# Side-chain swaps in a minibinder against acetylglutamate kinase

The target was acetylglutamate kinase from Streptococcus.

Target sequence: MKDIIVIKIGGVASQQLSGDFLSQIKNWQDAGKQLVIVHGGGFAINKLMEENQVPVKKINGLRVTSKDDMVLVSHALLDLVGKNLQEKLRQAGVSCQQLKSDIKHVVAADYLDKDTYGYVGDVTHINKRVIEEFLENRQIPILASLGYSKEGDMLNINADYLATAVAVALAADKLILMTNVKGVLENGAVLEKITSHQVQEKIDTAVITAGMIPKIESAAKTVAAGVGQVLIGDNLLTGTLITAD

Starting binder: MLTIEEKAKIKVEEAEEKYGVSAEIVYQLADEIVEEMIFYGEVKDEQIEGLYKLLLRLLREAVEEVRRRR

Backbone model:
């Protein structure tokens, strides 16, 4: 049985890749673990948008994205963030490959609500065979948070949602959602473990509130769909771990 | 709870200590602060555009102040 880990890297983390992060990825790959990296690029997108005088508008946490905005979005994700990530990993001795045009063969998507969000979608299907071919060749595929509609339109995808869909499609042993926060806090301390059955209790008792709710509910559903564990935290090793009972 | 100005100053000081700051760091730091605030429920959707503009201004001021001290 292969140990499959899907890692979502936030845009900030992709620019400030620590030696510890790079060493851990290399160690896991050398140990025979099969890794998939998914990334966003919010800071690079924000910079390009400001330089081009496009305001930041979000609805339900999703960036409203016009067709013209997609030129900037795709450039930030593919040519800036993803390229830098591949370069840093390869310099550390990691065997990896950024997907660019191949994303259309991996990530099928559909518009969430084109009138409300524009060119923003969610995953409808992951062609896991393409990903598995990279893993069989001992390469880490690197996926920007993009997908393609059946009409052939490139859509901006929430990076957490994409990483989740990939992890489910692969029945990954672990999904790591790297964020800027240490995890779910209970009385000021990181709550290190939440089982699927505990999620509703933690919501009902207001331990999990606000923006945490959709993330933790999604993590519980991900475990229920066959992913072994979901880690939410600011690094590869620690945070809040969501498991089955 | 820290004010927006206090969050901005702390983020700039932490960044200066870790890797030094340039004028462009403000986009990274603004995104960090907004993501944290969304996660903990400290901001509503309609506030995000205004918050981002405010953060960029405050972060630029804090970066300029730190760089003058060098």
């Amino acid at each position: 049985m292969k140990d499959i880990i899907v890692i979502k890297i936030g845009g900030v983390a992709s620019q400030q890749l620590s030696g510890d992060f790079l060493s851990q990825i290399k160690n896991w790959q050398d140990a025979g673990k099969q890794l998939v990296i998914v990334h966003g690029g919010g800071f690079a997108i924000n910079k390009l948008m400001e330089e081009n005088q496009v305001p930041v508008k979000k609805i339900n946490g999703l960036r409203v994205t016009s067709k013209d905005d997609m030129v900037l979005v795709s450039h930030a994700l593919l040519d800036l963030v993803g390229k830098n990530l591949q370069e840093k990993l390869r310099q550390a001795g990691v065997s990896c490959q950024q997907l660019k045009s191949d994303i259309k063969h991996v990530v099928a998507a559909d518009y969430l609500d084109k009138d409300t969000y524009g060119y923003v979608g969610d995953v409808t299907h992951i062609n896991k065979r393409v990903i598995e071919e990279f893993l069989e060749n001992r390469q880490i595929p690197i996926l920007a948070s993009l997908g393609y509609s059946k009409e052939g339109d490139m859509l901006n995808i929430n990076a957490d949602y994409l990483a989740t869909a990939v992890a489910v499609a692969l029945a990954a042993d672990k999904l790591i959602l790297m964020t800027n926060v240490k995890g779910v806090l209970e009385n000021g301390a990181v709550l290190e473990k939440i089982t699927s059955h505990q999620v509703q209790e933690k919501i009902d008792t207001a331990v999990i509130t606000a923006g945490m709710i959709p993330k933790i509910e999604s993590a519980a559903k991900t475990v229920a769909a066959g992913v072994g564990q979901v880690l939410i935290g600011d690094n590869l090793l620690t945070g809040t771990l969501i498991t089955a009972d | 709870m820290l004010t927006i100005e206090e969050k901005a100053k702390i983020k700039v000081e932490e960044a200066e200590e870790k890797y030094g700051v340039s004028a462009e760091i403000v986009y990274q730091l603004a995104d960090e602060i907004v993501e944290e605030m969304i996660f903990y429920g400290e901001v509503k959707d309609e506030q995000i555009e205004g918050l981002y503009k405010l953060l960029l201004r405050l972060l630029r001021e804090a970066v300029e102040e730190v760089r003058r001290r060098r």

However plausible they look, all structures and binding effects here were computed, not measured.

## The central helix and its neighbours

The first mutant made the binder swaps E24D+Y40F+D45L. E24 had rested against target K47 and Y40 against target V181 and L185, while D45 touched target I59 and hydrogen-bonded to the N60 backbone. Together, the swaps left predicted affinity about the same, so the starting design stayed. F40 kept its predecessor's partners, and L45 touched target N60 without the hydrogen bond. D24 formed a salt bridge with target K47 but sat near the like-charged E51, so gains and losses may have cancelled.

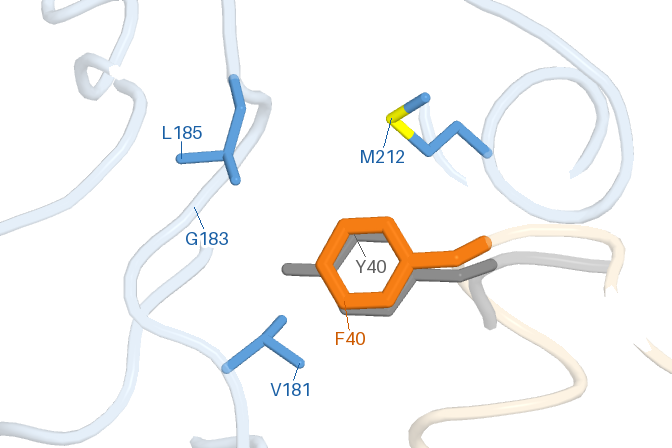
Y40F beside target V181 and L185, with the old side chain gray, the new one orange and target residues blue. Throughout, dashed lines are the polar contacts of just the one model drawn; some don't hold up in repeat predictions, and the text doesn't count them.

F39M+Y40V+D45L again changed Y40 and D45, along with F39, which lay against target V181, M212 and K215. This one was dropped, with far worse predicted binding and no reliable placement on the target. D45L had been tolerated in the previous mutant, so suspicion fell on the loss of the two aromatic rings.

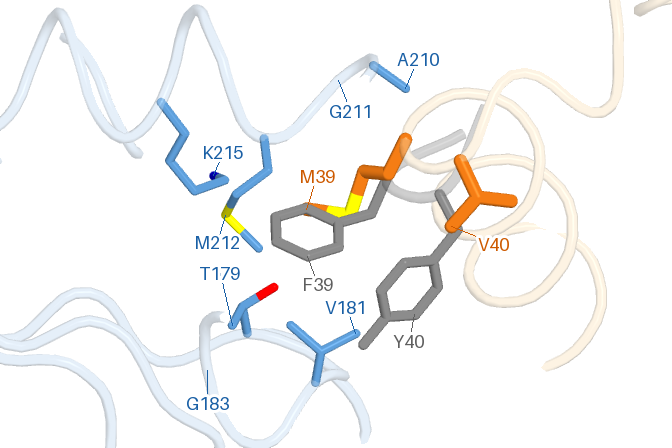
F39M+Y40V near target V181, M212 and K215.

Y19F+D31K+L56F altered Y19, next to target Q16; D31, which touched target F43 and hydrogen-bonded to N46; and L56, which grazed target E50. The modelled interaction was disfavoured, and the binding geometry was uncertain. Charge reversal at position 31 was one possible cause, though nothing isolated it.

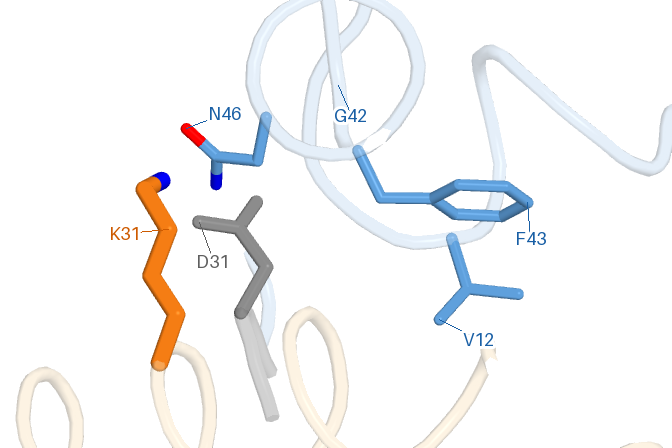
D31K with target G42, F43 and N46.

E24D+Q28V+F39W revisited E24 and F39 and replaced Q28, which touched target V12 and hydrogen-bonded to Q16. The set was a large improvement for predicted binding and became the best design so far. W39 kept the old ring's partners, reached target G183 and V184, and hydrogen-bonded to the G183 backbone, which a phenylalanine side chain cannot do. V28 nestled against target V12, Q15 and F43, and D24 again paired with target K47. Better filling of the two largely nonpolar sites probably helped, but no single swap could be credited.

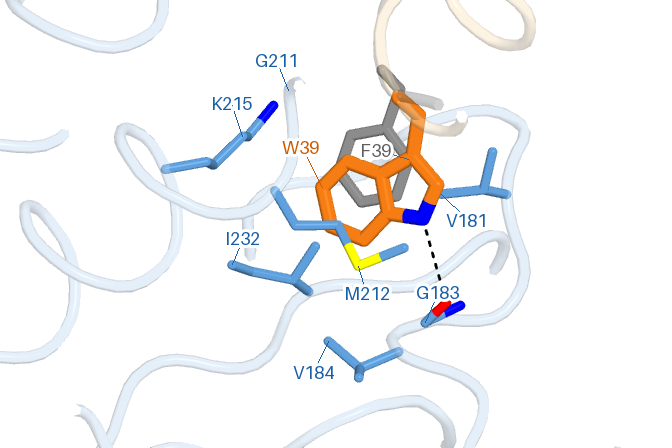
F39W among target V181, G183, V184, M212 and K215.

On that new background, V28W+E35T+E49F changed the valine beside target F43, plus E35, which skimmed target T179 and N180, and E49, which skimmed target V56. Predicted affinity was severely compromised. W28 added target Q16 to its partners, T35 met target N180, and F49 met target P55 and V56, while binder D31 lost a hydrogen bond to the target's F43 backbone. The contacts did not readily explain so large a loss, although the bulky tryptophan may have disturbed the helix's seating.

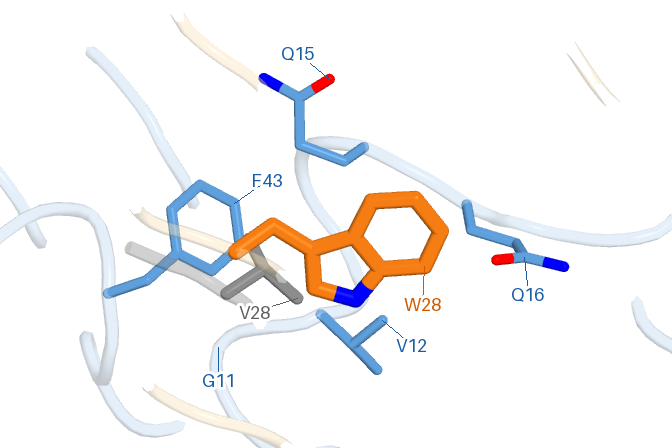
V28W against target V12, Q15, Q16 and F43.

## Around target N180 and Q16

K11M+E32F+R60V removed three charges: K11 brushed target N180, E32 contacted target V12 and N180, and R60 formed a salt bridge with target E50. The mutant was discarded, as it was expected to bind far worse. No dependable complex emerged, but valine could not have kept the salt bridge, which may have contributed.

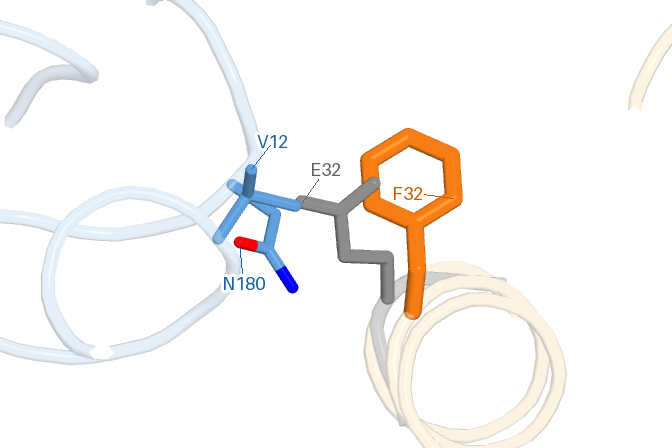
E32F beside target V12 and N180.

In Y19L+E35H+Y40I, the outgoing Y19 leaned on target Q16, E35 lightly touched target T179 and N180, and Y40 leaned on target M212. The computed interaction was strongly disfavoured, with no trustworthy arrangement to inspect. Smaller aliphatic groups may have covered less surface than the tyrosines, or histidine may have suited position 35 poorly.

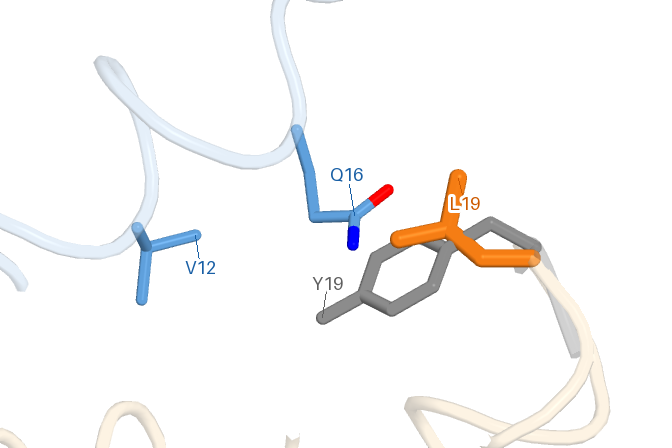
Y19L laid onto the earlier design's pose, near target V12 and Q16.

Y19N+I25Y+E36S changed Y19 and I25, which touched target Q16 firmly and faintly respectively, and E36, which hydrogen-bonded to target N180. This was a setback for predicted binding. Y25 gained a hydrogen bond to target Q16, but N19 had no lasting contact and S36 hardly reached target N180 and V181. Shortening two side chains apparently cost more than the new tyrosine returned.

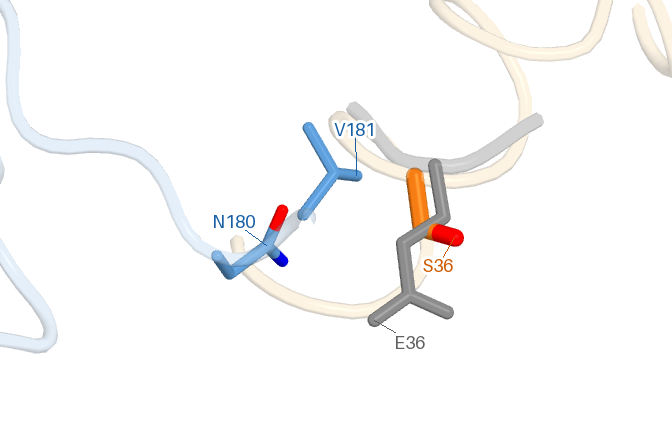
E36S next to target N180 and V181.

I25S+E36Q replaced the same I25 near target Q16 and the same E36 on target N180. The pair improved predicted affinity and was carried forward. S25 made no persistent contact, while Q36 hydrogen-bonded to the backbone of target N180. Binder E35 also gained a hydrogen bond to that residue as binder E32 lost one, and Y40 picked up target L185. Unlike glutamate, glutamine can donate a hydrogen bond to a backbone carbonyl, a plausible reason for the gain, though I25S may have shared in it.

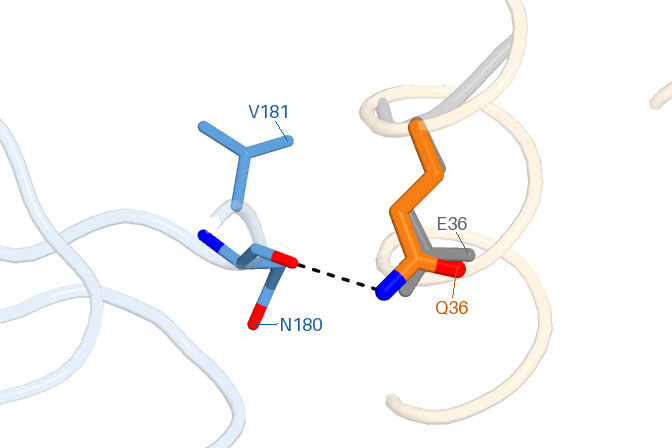
E36Q next to target N180 and V181.

## The faces against target E50 and M212

Y27K+E35A replaced Y27, which lay across target F43, N46, K47 and E50 and hydrogen-bonded to E50, and E35, now bonded to both side chain and backbone of target N180. It was dropped for far worse predicted binding. The complex was too uncertain to read, but alanine could not make those bonds, and lysine was probably a poor substitute for a broad ring.

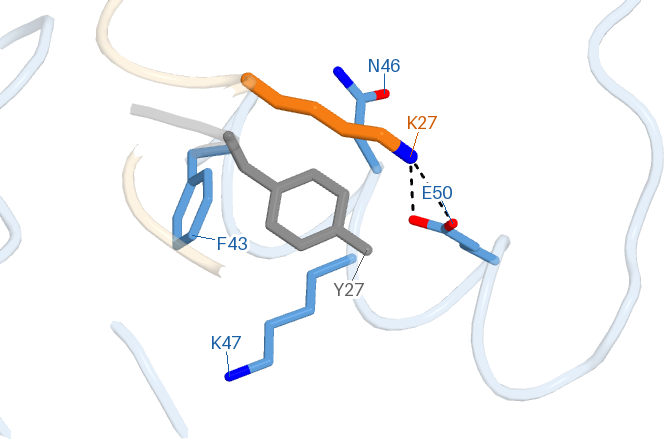
Y27K with target F43, N46, K47 and E50.

Q36E+W39F+R60K reverted the residues bonded to the backbones of target N180 and G183, and changed the arginine paired with target E50. Under these swaps, the modelled interaction was heavily disfavoured. K60 kept the salt bridge, but E36 lost its hydrogen bond, and F39 no longer reached target G183 or V184, despite making backbone bonds to G211 and M212. The two reversions therefore looked the likelier cause.

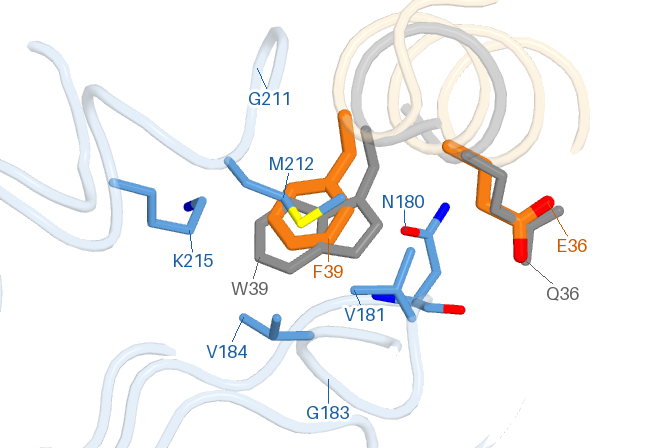
Q36E+W39F near target N180, G183, V184 and M212.

Y27E+V28E+R60K altered the ring spanning target F43 to E50, the valine on target G11, V12, Q15 and F43, and again R60. The combination was a large setback for computed binding and gave no credible placement. Burying two carboxylates where a ring and a nonpolar group had sat would probably carry a steep cost in lost hydration.

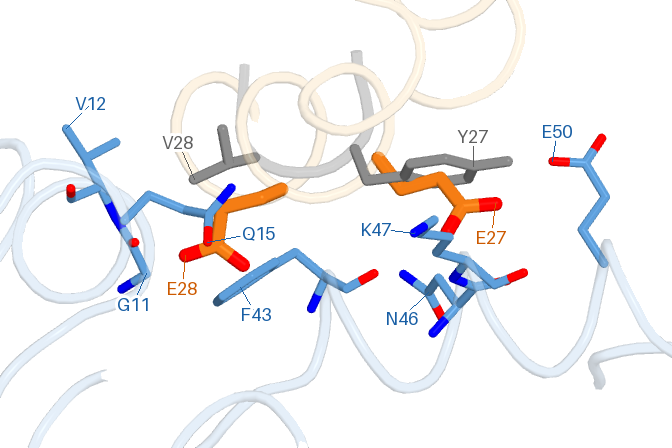
Y27E+V28E laid onto the earlier design's pose, with target V12, F43 and E50.

D31E+E32A+I38V changed D31, hydrogen-bonded to the backbone of target F43; E32, against target V12 and N180; and I38, joined backbone to backbone with target G211. Predicted affinity improved, making this the best design so far. E31 only grazed target G42, F43 and N180, A32 still touched target N180, and V38 kept the backbone bond. These sparser contacts did not explain the gain, though removing a partly buried charge at position 32 may have helped.

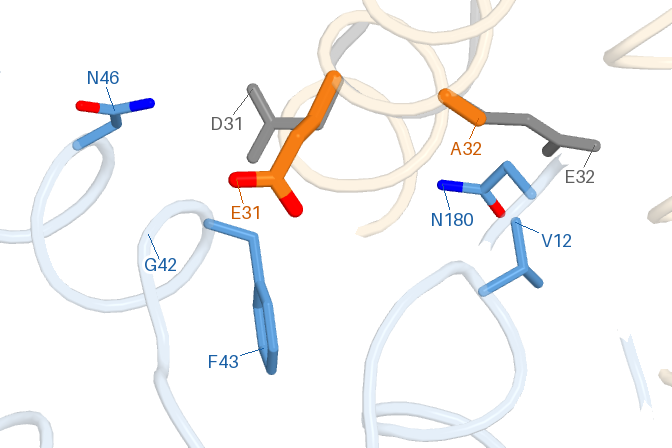
D31E+E32A beside target V12, F43 and N180.

Y19F+E35W+Y40F took the hydroxyls from Y19, on target V12 and Q16, and Y40, on target L185 and M212, and replaced E35 at target N180. The mutant was rejected, with far weaker binding expected and no well-defined complex. Since Y40F had appeared in a neutral mutant, trading E35's hydrogen bonds for a bulky ring seemed more suspect, although Y19F was not cleared.

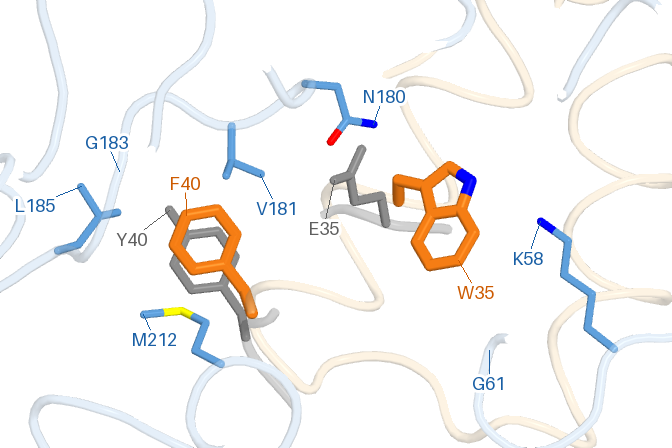
E35W+Y40F near target N180, L185 and M212.

## The flanking helices and the edge by target G211

K7S+K53E replaced two binder lysines, neither in regular contact with the target. The predicted interaction was essentially unaffected, and the swaps were not kept. The new residues made no stable contact either, which probably explained the tolerance despite some shifted contacts elsewhere.

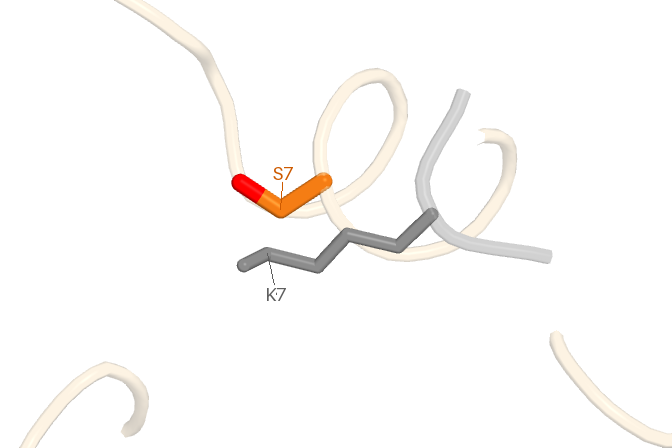
K7S, with the old binder laid onto the new pose and no target residue close enough to draw.

S25T+Q36E+V38I changed S25, just within reach of target Q15; Q36, bonded to the backbone of target N180; and V38, backbone-bonded to target G211. It was a major setback for predicted binding, leaving the binder's position unresolved. Isoleucine had served at position 38 before, so losing the amide at 36 was a reasonable, unproven explanation.

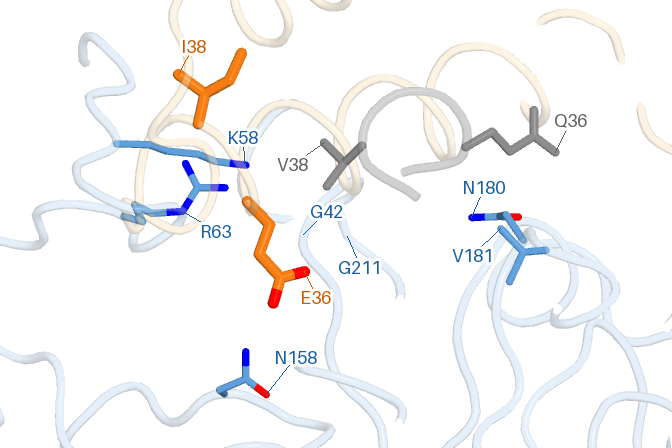
Q36E+V38I laid onto the earlier design's pose, near target N180, V181 and G211.

A32R+V38A+R60E altered the alanine on target N180, the valine at target G211 and the arginine paired with target E50. Computed affinity was badly compromised. R32 touched target V12 and N180 and A38 retained the backbone bond, but E60 lost contact and binder E35 lost its bond to the target's N180 backbone. The broken salt bridge and crowding at position 32 were both plausible causes.

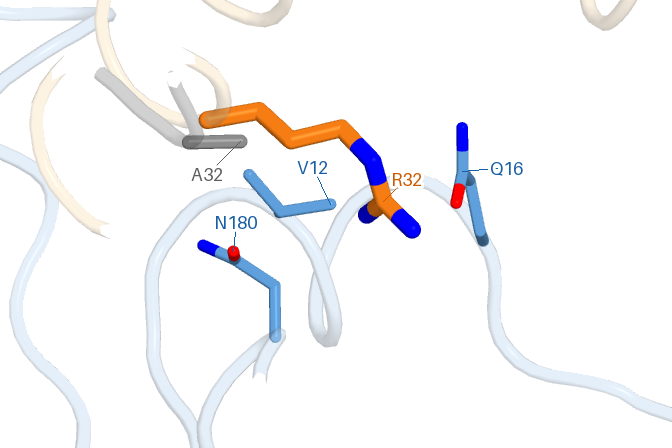
A32R with target V12, Q16 and N180.

E49D+R60K shortened E49, which brushed target V56 and K57, and again changed the partner of target E50. The prediction showed no real gain or loss, so the best design so far stood. D49 formed a salt bridge with target K58, to no evident benefit. K60 preserved the bridge to target E50, suggesting that either positive side chain could serve.

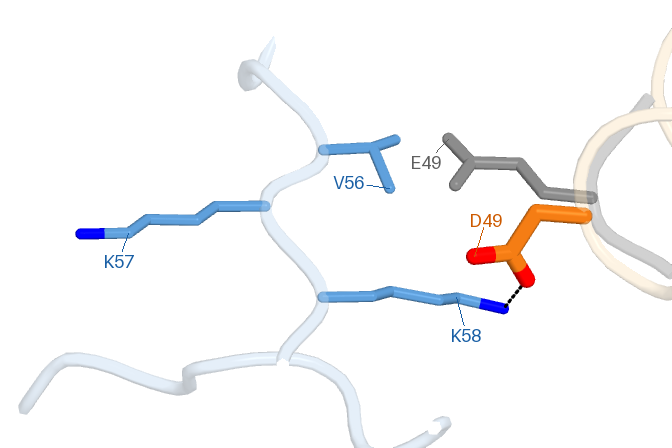
E49D beside target V56, K57 and K58.

## The whole interface

The best design overall carried E24D+I25S+Q28V+D31E+E32A+E36Q+I38V+F39W and was predicted to bind far better than the start, with a confidently modelled interface.

Final binder: MLTIEEKAKIKVEEAEEKYGVSADSVYVLAEAIVEQMVWYGEVKDEQIEGLYKLLLRLLREAVEEVRRRR

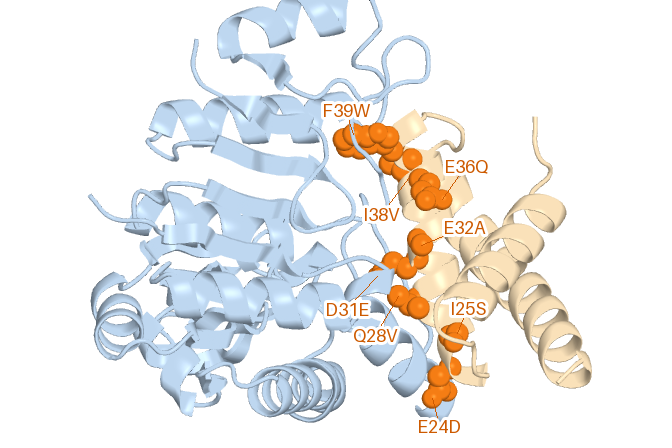
The final complex, with the target pale blue, the binder pale orange and side chains that differ from the start as orange spheres.

The predictions favoured an interface carried mainly by the binder's central helix, although every swap came in a group, so individual preferences remain inferences. For packing, they favoured tryptophan at 39, lying against target V181, M212 and K215 and bonding to the G183 backbone, with another aromatic ring at 40. They also favoured a compact nonpolar residue at 28 against target V12 and F43, tyrosine at 27 across target F43 to E50, and tyrosine at 19 by target Q16.

Around target N180, the preferred set was glutamate at 35, glutamine at 36 and a small residue at 32, with the backbone at 38 bonded to target G211. A positive residue at 60 complemented target E50, while extra salt bridges from 24 or 49 brought no clear predicted gain.

The predictions argued against shrinking the rings at 19, 39 and 40, putting charge at 27 or 28, adding bulk at 28 or 32, giving up the hydrogen bonds at 35 and 36, and removing the positive charge at 60.